# A minibinder against a Paenibacillus molybdenum cofactor guanylyltransferase

The surface this binder covers is an exposed β-strand flanked by short helices and loops, where hydrophobic side chains lie among arginines. It belongs to a probable molybdenum cofactor guanylyltransferase from Paenibacillus.

Target sequence: MLTGVILAGGQNSRMNGENKAFLMLDHMTFIDRQIREMKKHCSEVIIVSSDPAPYLRTLERGIRILTDYYPGKGPLGGMYSGLTLASSDRVWVAGCDMPYISDAAAQLMLARLDEGIDAVLPWIDHQLYPLHGVYHRRCAQPIRALLEQGEVTFPPLLKQLIWCEMPEGEFLKNQIDPRFVIAIKTPEDYEQAVSYSESLQMNYRLGL

Starting binder, 65 residues: MPLILDYWYTEEDGDKILNTKIGGEEAVIPSLRFTELTTDEDLKEFAKKSRETGEKALAEAEKRQ

At the start, the binder's first strand pairs with the target's, L5 with T67 and Y7 with I65. Binder I4 rests on target L66, Y69, S81 and L85, while the binder's helix lies across target A53, L56 and R57.

All structures and outcomes here are computer predictions, judged by how a model scores the interface, and none is measured. Each round applies swaps to the parent, the best binder so far.

## Round 1: F34I/A47E

F34I/A47E is strongly disfavored by the calculation. Binder F34 lies against target R57, a contact the shorter I34 does not hold. In the binder's helix, A47 touches target A53, whereas E47 meets P52. Losing an aromatic partner for arginine and placing a charge on a nonpolar patch could both be costly, but the pair cannot separate them.

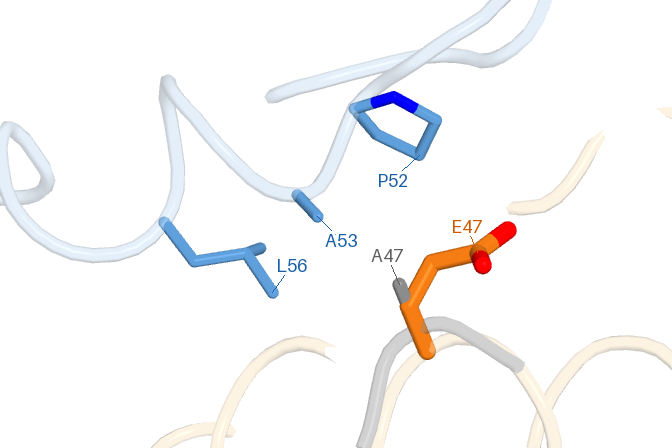
The A47E swap near target P52, A53 and L56, with the old side chain gray, the new one orange and target residues blue. Here and below, any dashes link polar atoms that lie close in one sampled model; only those that persist from model to model count as bonds in the text.

## Round 2: Y9F

Y9F is inferior by the score. On the binder's first strand, either ring contacts target L59, E60 and R61. Farther along, the binder's N-terminal contacts around target Y69 rearrange, and L5 loses one hydrogen bond to target T67. How removing a hydroxyl would cause this is unclear.

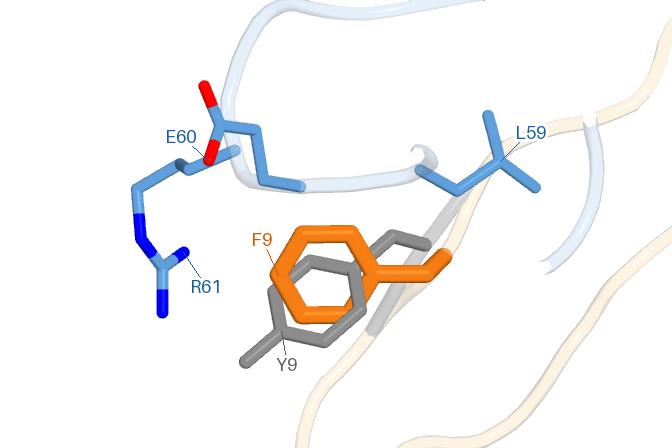
Y9F beside target L59, E60 and R61.

## Round 3: L43M

The calculation disfavors L43M. Leucine in the binder's helix bridges target L56 and R57, but methionine keeps only L56. A branched side chain may fill this spot better than a flexible, linear one.

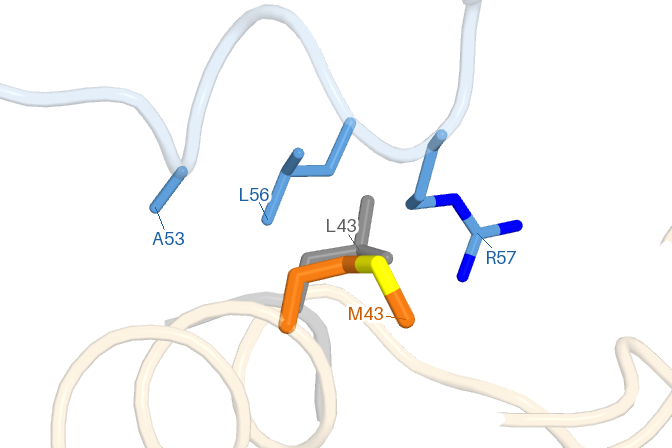
L43M near target A53, L56 and R57.

## Round 4: Y9K

Y9K also proves inferior by the score. Lysine retains target L59 and E60 but gives up R61, and binder A47 comes away from target A53. Although E60 offers an opposite charge, no salt bridge appears.

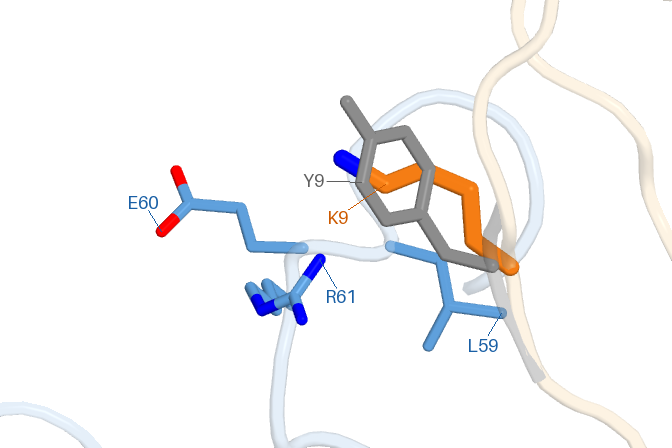
Y9K with target L59, E60 and R61.

## Round 5: L43V

L43V is disfavored by the calculation. Valine keeps target L56 and R57 and adds A53, while binder L18 shifts from target L59 to L56. Touching more residues need not mean fitting better. Taken with methionine, this suggests that leucine's length and branching both matter.

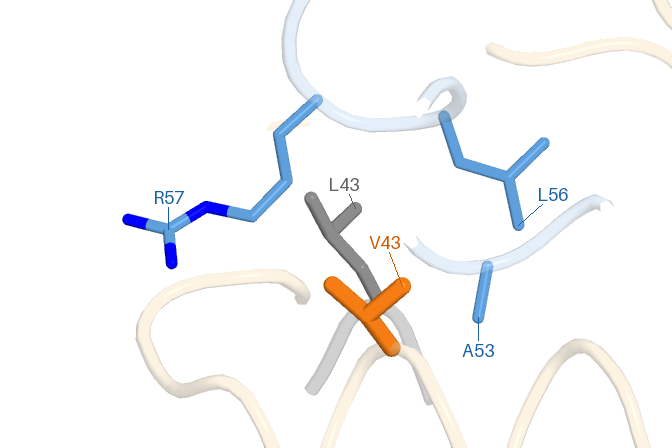
L43V against target A53, L56 and R57.

## Round 6: I4R/R51W

By the score, I4R/R51W is far inferior. Binder R4 keeps target S81 and L85 and hydrogen-bonds to T84, but abandons isoleucine's contacts with L66 and Y69. Binder W51 trades a hydrogen bond to target T67 for packing along T67, D68 and Y69. A charge in the largely hydrophobic pocket is a plausible cost, though either swap could be responsible.

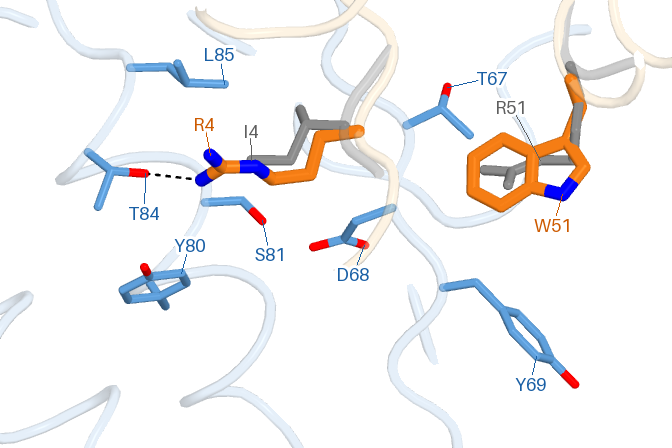
I4R/R51W among target T67, D68, Y69, Y80, S81, T84 and L85.

## Round 7: P2A/L18M

The calculation disfavors P2A/L18M. Near the binder's N-terminus, proline rests on target Y69, which alanine only grazes. On the second strand, M18 adds target L56 to leucine's contact with L59. The lost proline–aromatic packing may outweigh that addition, or methionine may itself fit poorly.

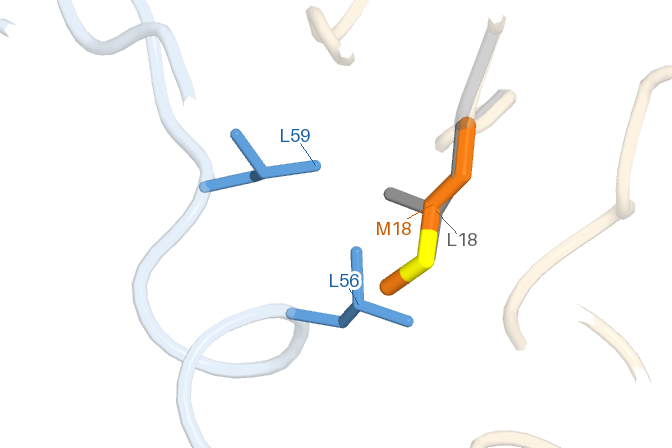
L18M next to target L56 and L59.

## Round 8: R51H

R51H comes out inferior by the score. Arginine reaches from the binder's helix to hydrogen-bond with target T67, while histidine finds no lasting partner. It is probably too short to span the gap.

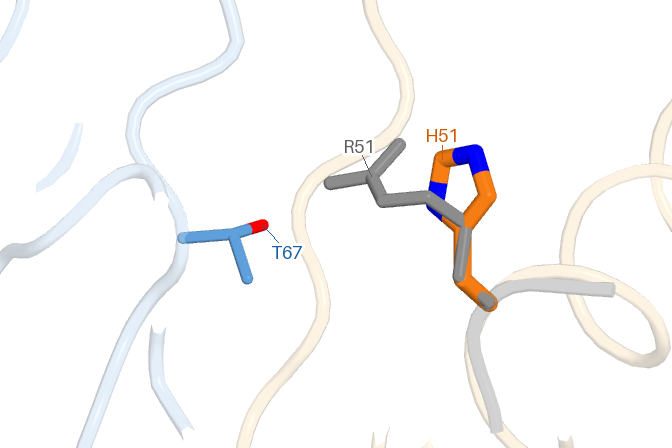
R51H and target T67.

## Round 9: L5I/Y9L

L5I/Y9L is disfavored by the calculation. Binder I5 preserves the backbone pairing with target T67, but loses a further hydrogen bond and its packing there, leaning on Y69 instead. Binder L9 keeps only target L59, and contacts shift elsewhere too. The looser hold on T67 may matter, but neither swap is isolated.

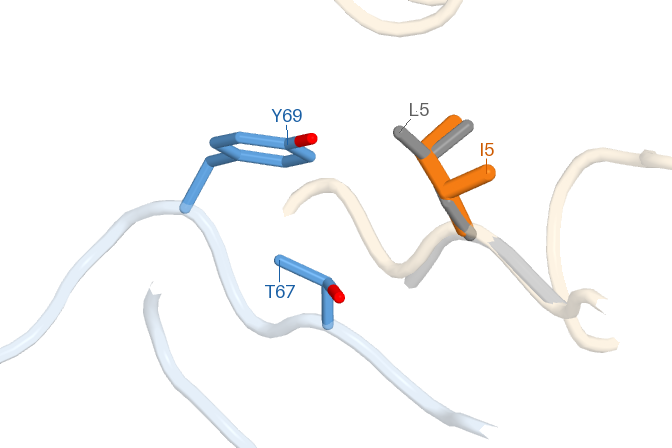
L5I beside target T67 and Y69.

## Round 10: W8F/L37K

W8F/L37K is favored by the calculation and becomes the parent. At binder position 8, either ring merely brushes target L59, I63 and R64. Loop position 37 has no persistent target contact before or after. The contacts do not explain the gain, although lysine may suit an exposed loop better than leucine.

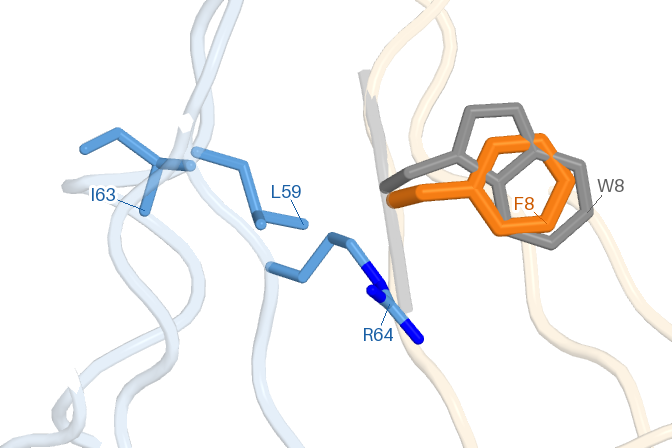
W8F near target L59, I63 and R64.

## Round 11: L43R/K44A

The score finds L43R/K44A far inferior. Binder R43 still lies on target L56 and R57, but brings its positive charge close to R57. That target arginine loses its contacts with binder F34 and T38, and binder F46 leaves target L56. Position 44 only skims target A53 as either residue. Repulsion is the likeliest explanation, though K44A may contribute.

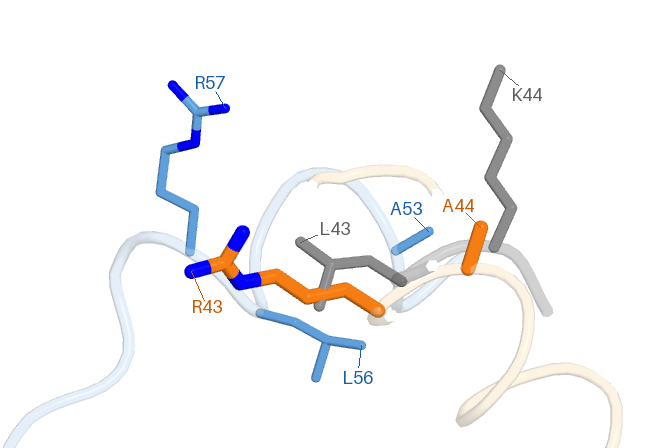
L43R/K44A facing target A53, L56 and R57.

## Round 12: Y9A

Y9A is superior by the score and is carried forward. Alanine keeps target L59 and E60 and lets go of R61. Lysine does the same in round 4 and is disfavored, so the contacts alone give no explanation. A small side chain may sit more easily against this target loop, although the parent has also changed since the earlier swaps here.

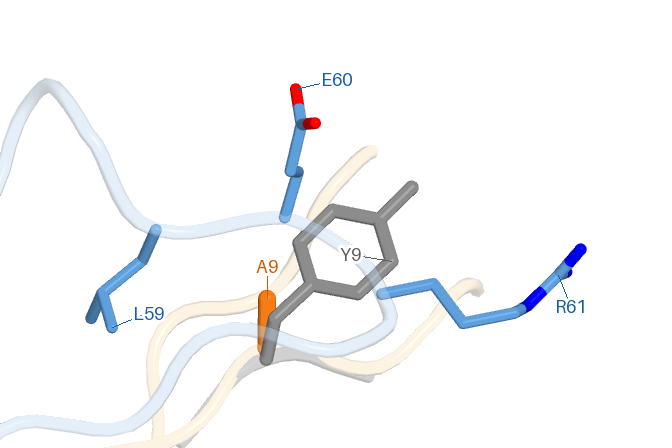
Y9A beside target L59, E60 and R61.

## Round 13: K21R

The calculation is essentially indifferent to K21R, and the parent stays. Lysine on the binder's second strand has no regular target partner, while arginine approaches the like charge of target R64. This carries no evident cost, perhaps because solvent screens the charges.

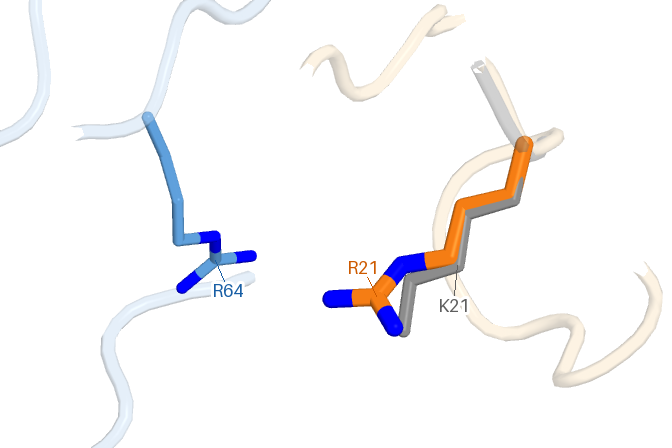
K21R near target R64.

## Round 14: L3Y/L18Y

L3Y/L18Y is inferior by the score. Binder L3 lightly touches target T67 and Y69, and Y3 grazes only Y69. Binder Y18 keeps target L59, adds packing on L56 and hydrogen-bonds to the L56 backbone. These additions do not account for the decline, which could come from either tyrosine.

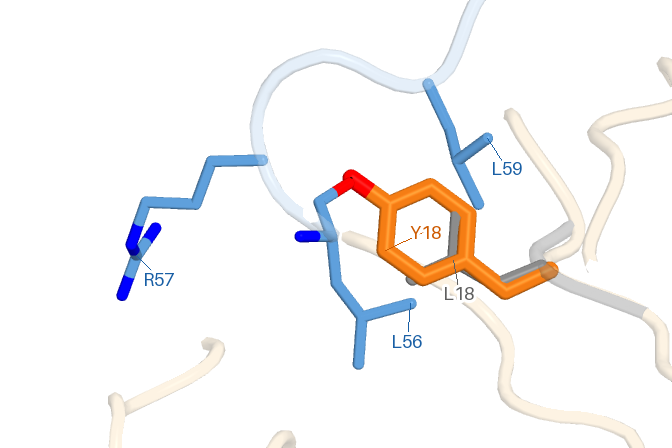
L18Y with target L56, R57 and L59.

## Round 15: P30L/T53R

The calculation favors P30L/T53R, making it the new parent. Neither binder position, 30 in the third strand or 53 in the helix, holds a target contact before or after. Binder I4, however, now also packs against target Y80. The effect may come through the binder's fold: leucine restores a backbone NH that proline lacks, and arginine generally suits helices better than threonine.

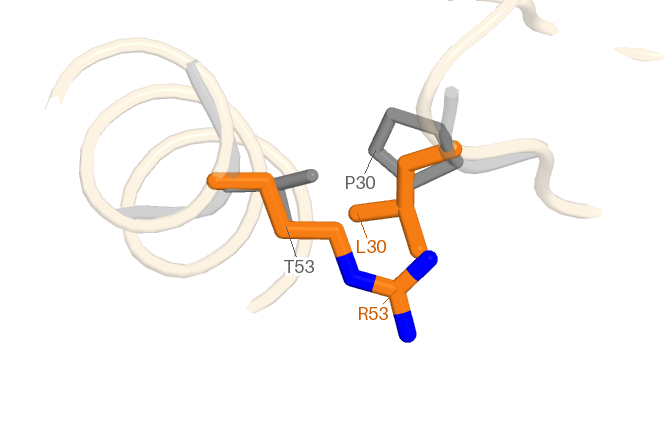
P30L/T53R, with no target residue close enough to be drawn.

## Round 16: I4Y/Y7I

I4Y/Y7I is disfavored by the calculation. Binder Y4 keeps target Y69, S81 and L85 but loses L66 and Y80. Binder I7 retains target P52, L56 and the backbone bond to I65, yet no longer packs on I65. The pocket seems to suit an aliphatic group and the strand-side patch a ring, though the two effects are inseparable here.

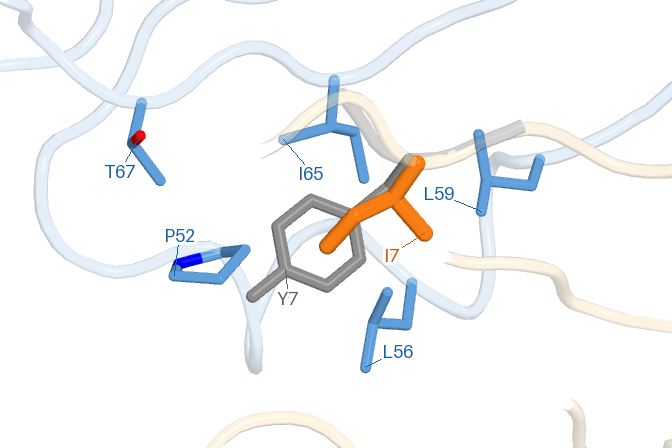
Y7I among target P52, L56, L59, I65 and T67.

## Round 17: M1R/L30P

M1R/L30P is far inferior by the score, and the model cannot place the binder with confidence. In the parent, binder M1 just reaches target R144, and L30 has no stable target contact. Arginine could repel R144, or proline could disturb the binder's third strand, but no reliable structure is available to decide.

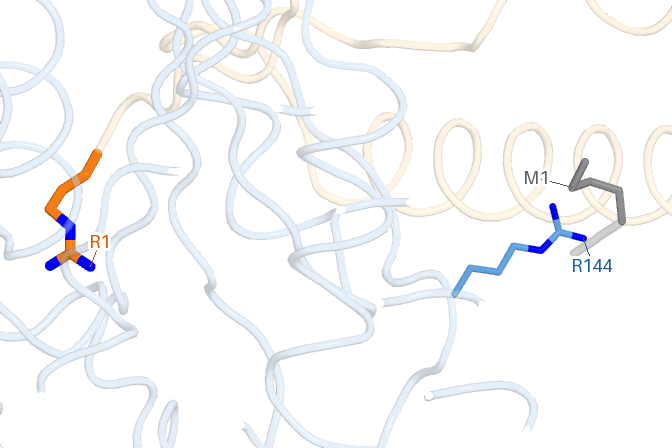
M1R near target R144, with the variant laid onto the parent's pose.

## Round 18: M1R/F8Y

M1R/F8Y is about level with the parent by the score and is not kept. Binder R1 loses methionine's glancing contact with target R144, and Y8 brushes target L59, I63 and R64 as phenylalanine does. Binder I4 loses target Y80. Since M1R is tolerated here, L30P is the likelier cause of the previous round's decline.

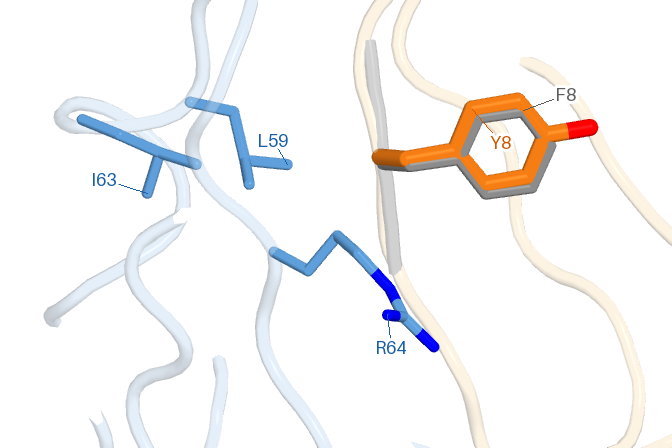
F8Y near target L59, I63 and R64.

## The resulting binder

The best design comes from round 15 and carries W8F/Y9A/P30L/L37K/T53R. It is far superior to the start by the score, and its predicted interface is confident.

Final sequence: MPLILDYFATEEDGDKILNTKIGGEEAVILSLRFTEKTTDEDLKEFAKKSRERGEKALAEAEKRQ

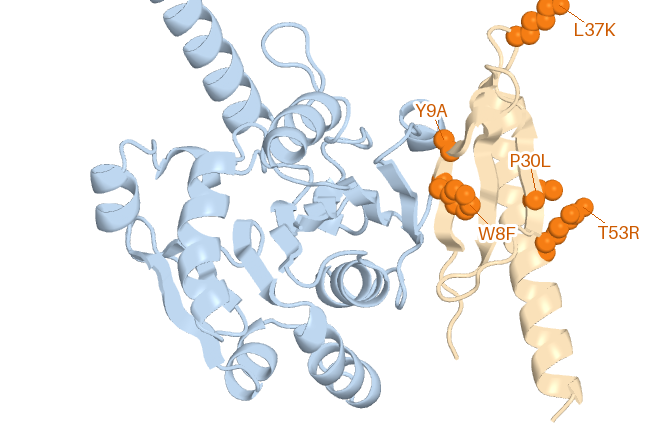
The final complex, with the target pale blue, the binder pale orange and side chains that differ from the start as orange spheres.

## What the predictions favor on this target

The modelled interface centers on strand pairing, binder L5 with target T67 and Y7 with target I65, alongside a salt bridge from binder D6 to target R64. The predictions favor keeping an aromatic ring at position 7, isoleucine at 4 in the pocket of target L66, Y69, Y80, S81 and L85, and proline at 2 against target Y69. These preferences rest on paired swaps and are tentative.

Single swaps give firmer support to leucine at binder position 43, over target L56 and R57, and to alanine at 9, beside target L59 and E60. Binder L18 and K16 complete that side, packing on target L59 and hydrogen-bonding to its backbone, respectively. Target R57 is held by aromatic F34, the backbone of T38 and acidic D40 of the binder. Arginine is preferred to histidine at binder position 51, although its bond to target T67 is not a steady feature of the final model.

The predictions argue against positive charge at binder position 43 or in the pocket around position 4, and probably against proline at 30. Extra contacts alone are a poor guide: two of the three favored rounds change only residues that touch the target lightly or not at all, so the binder's own fold appears to deserve as much care as its interface.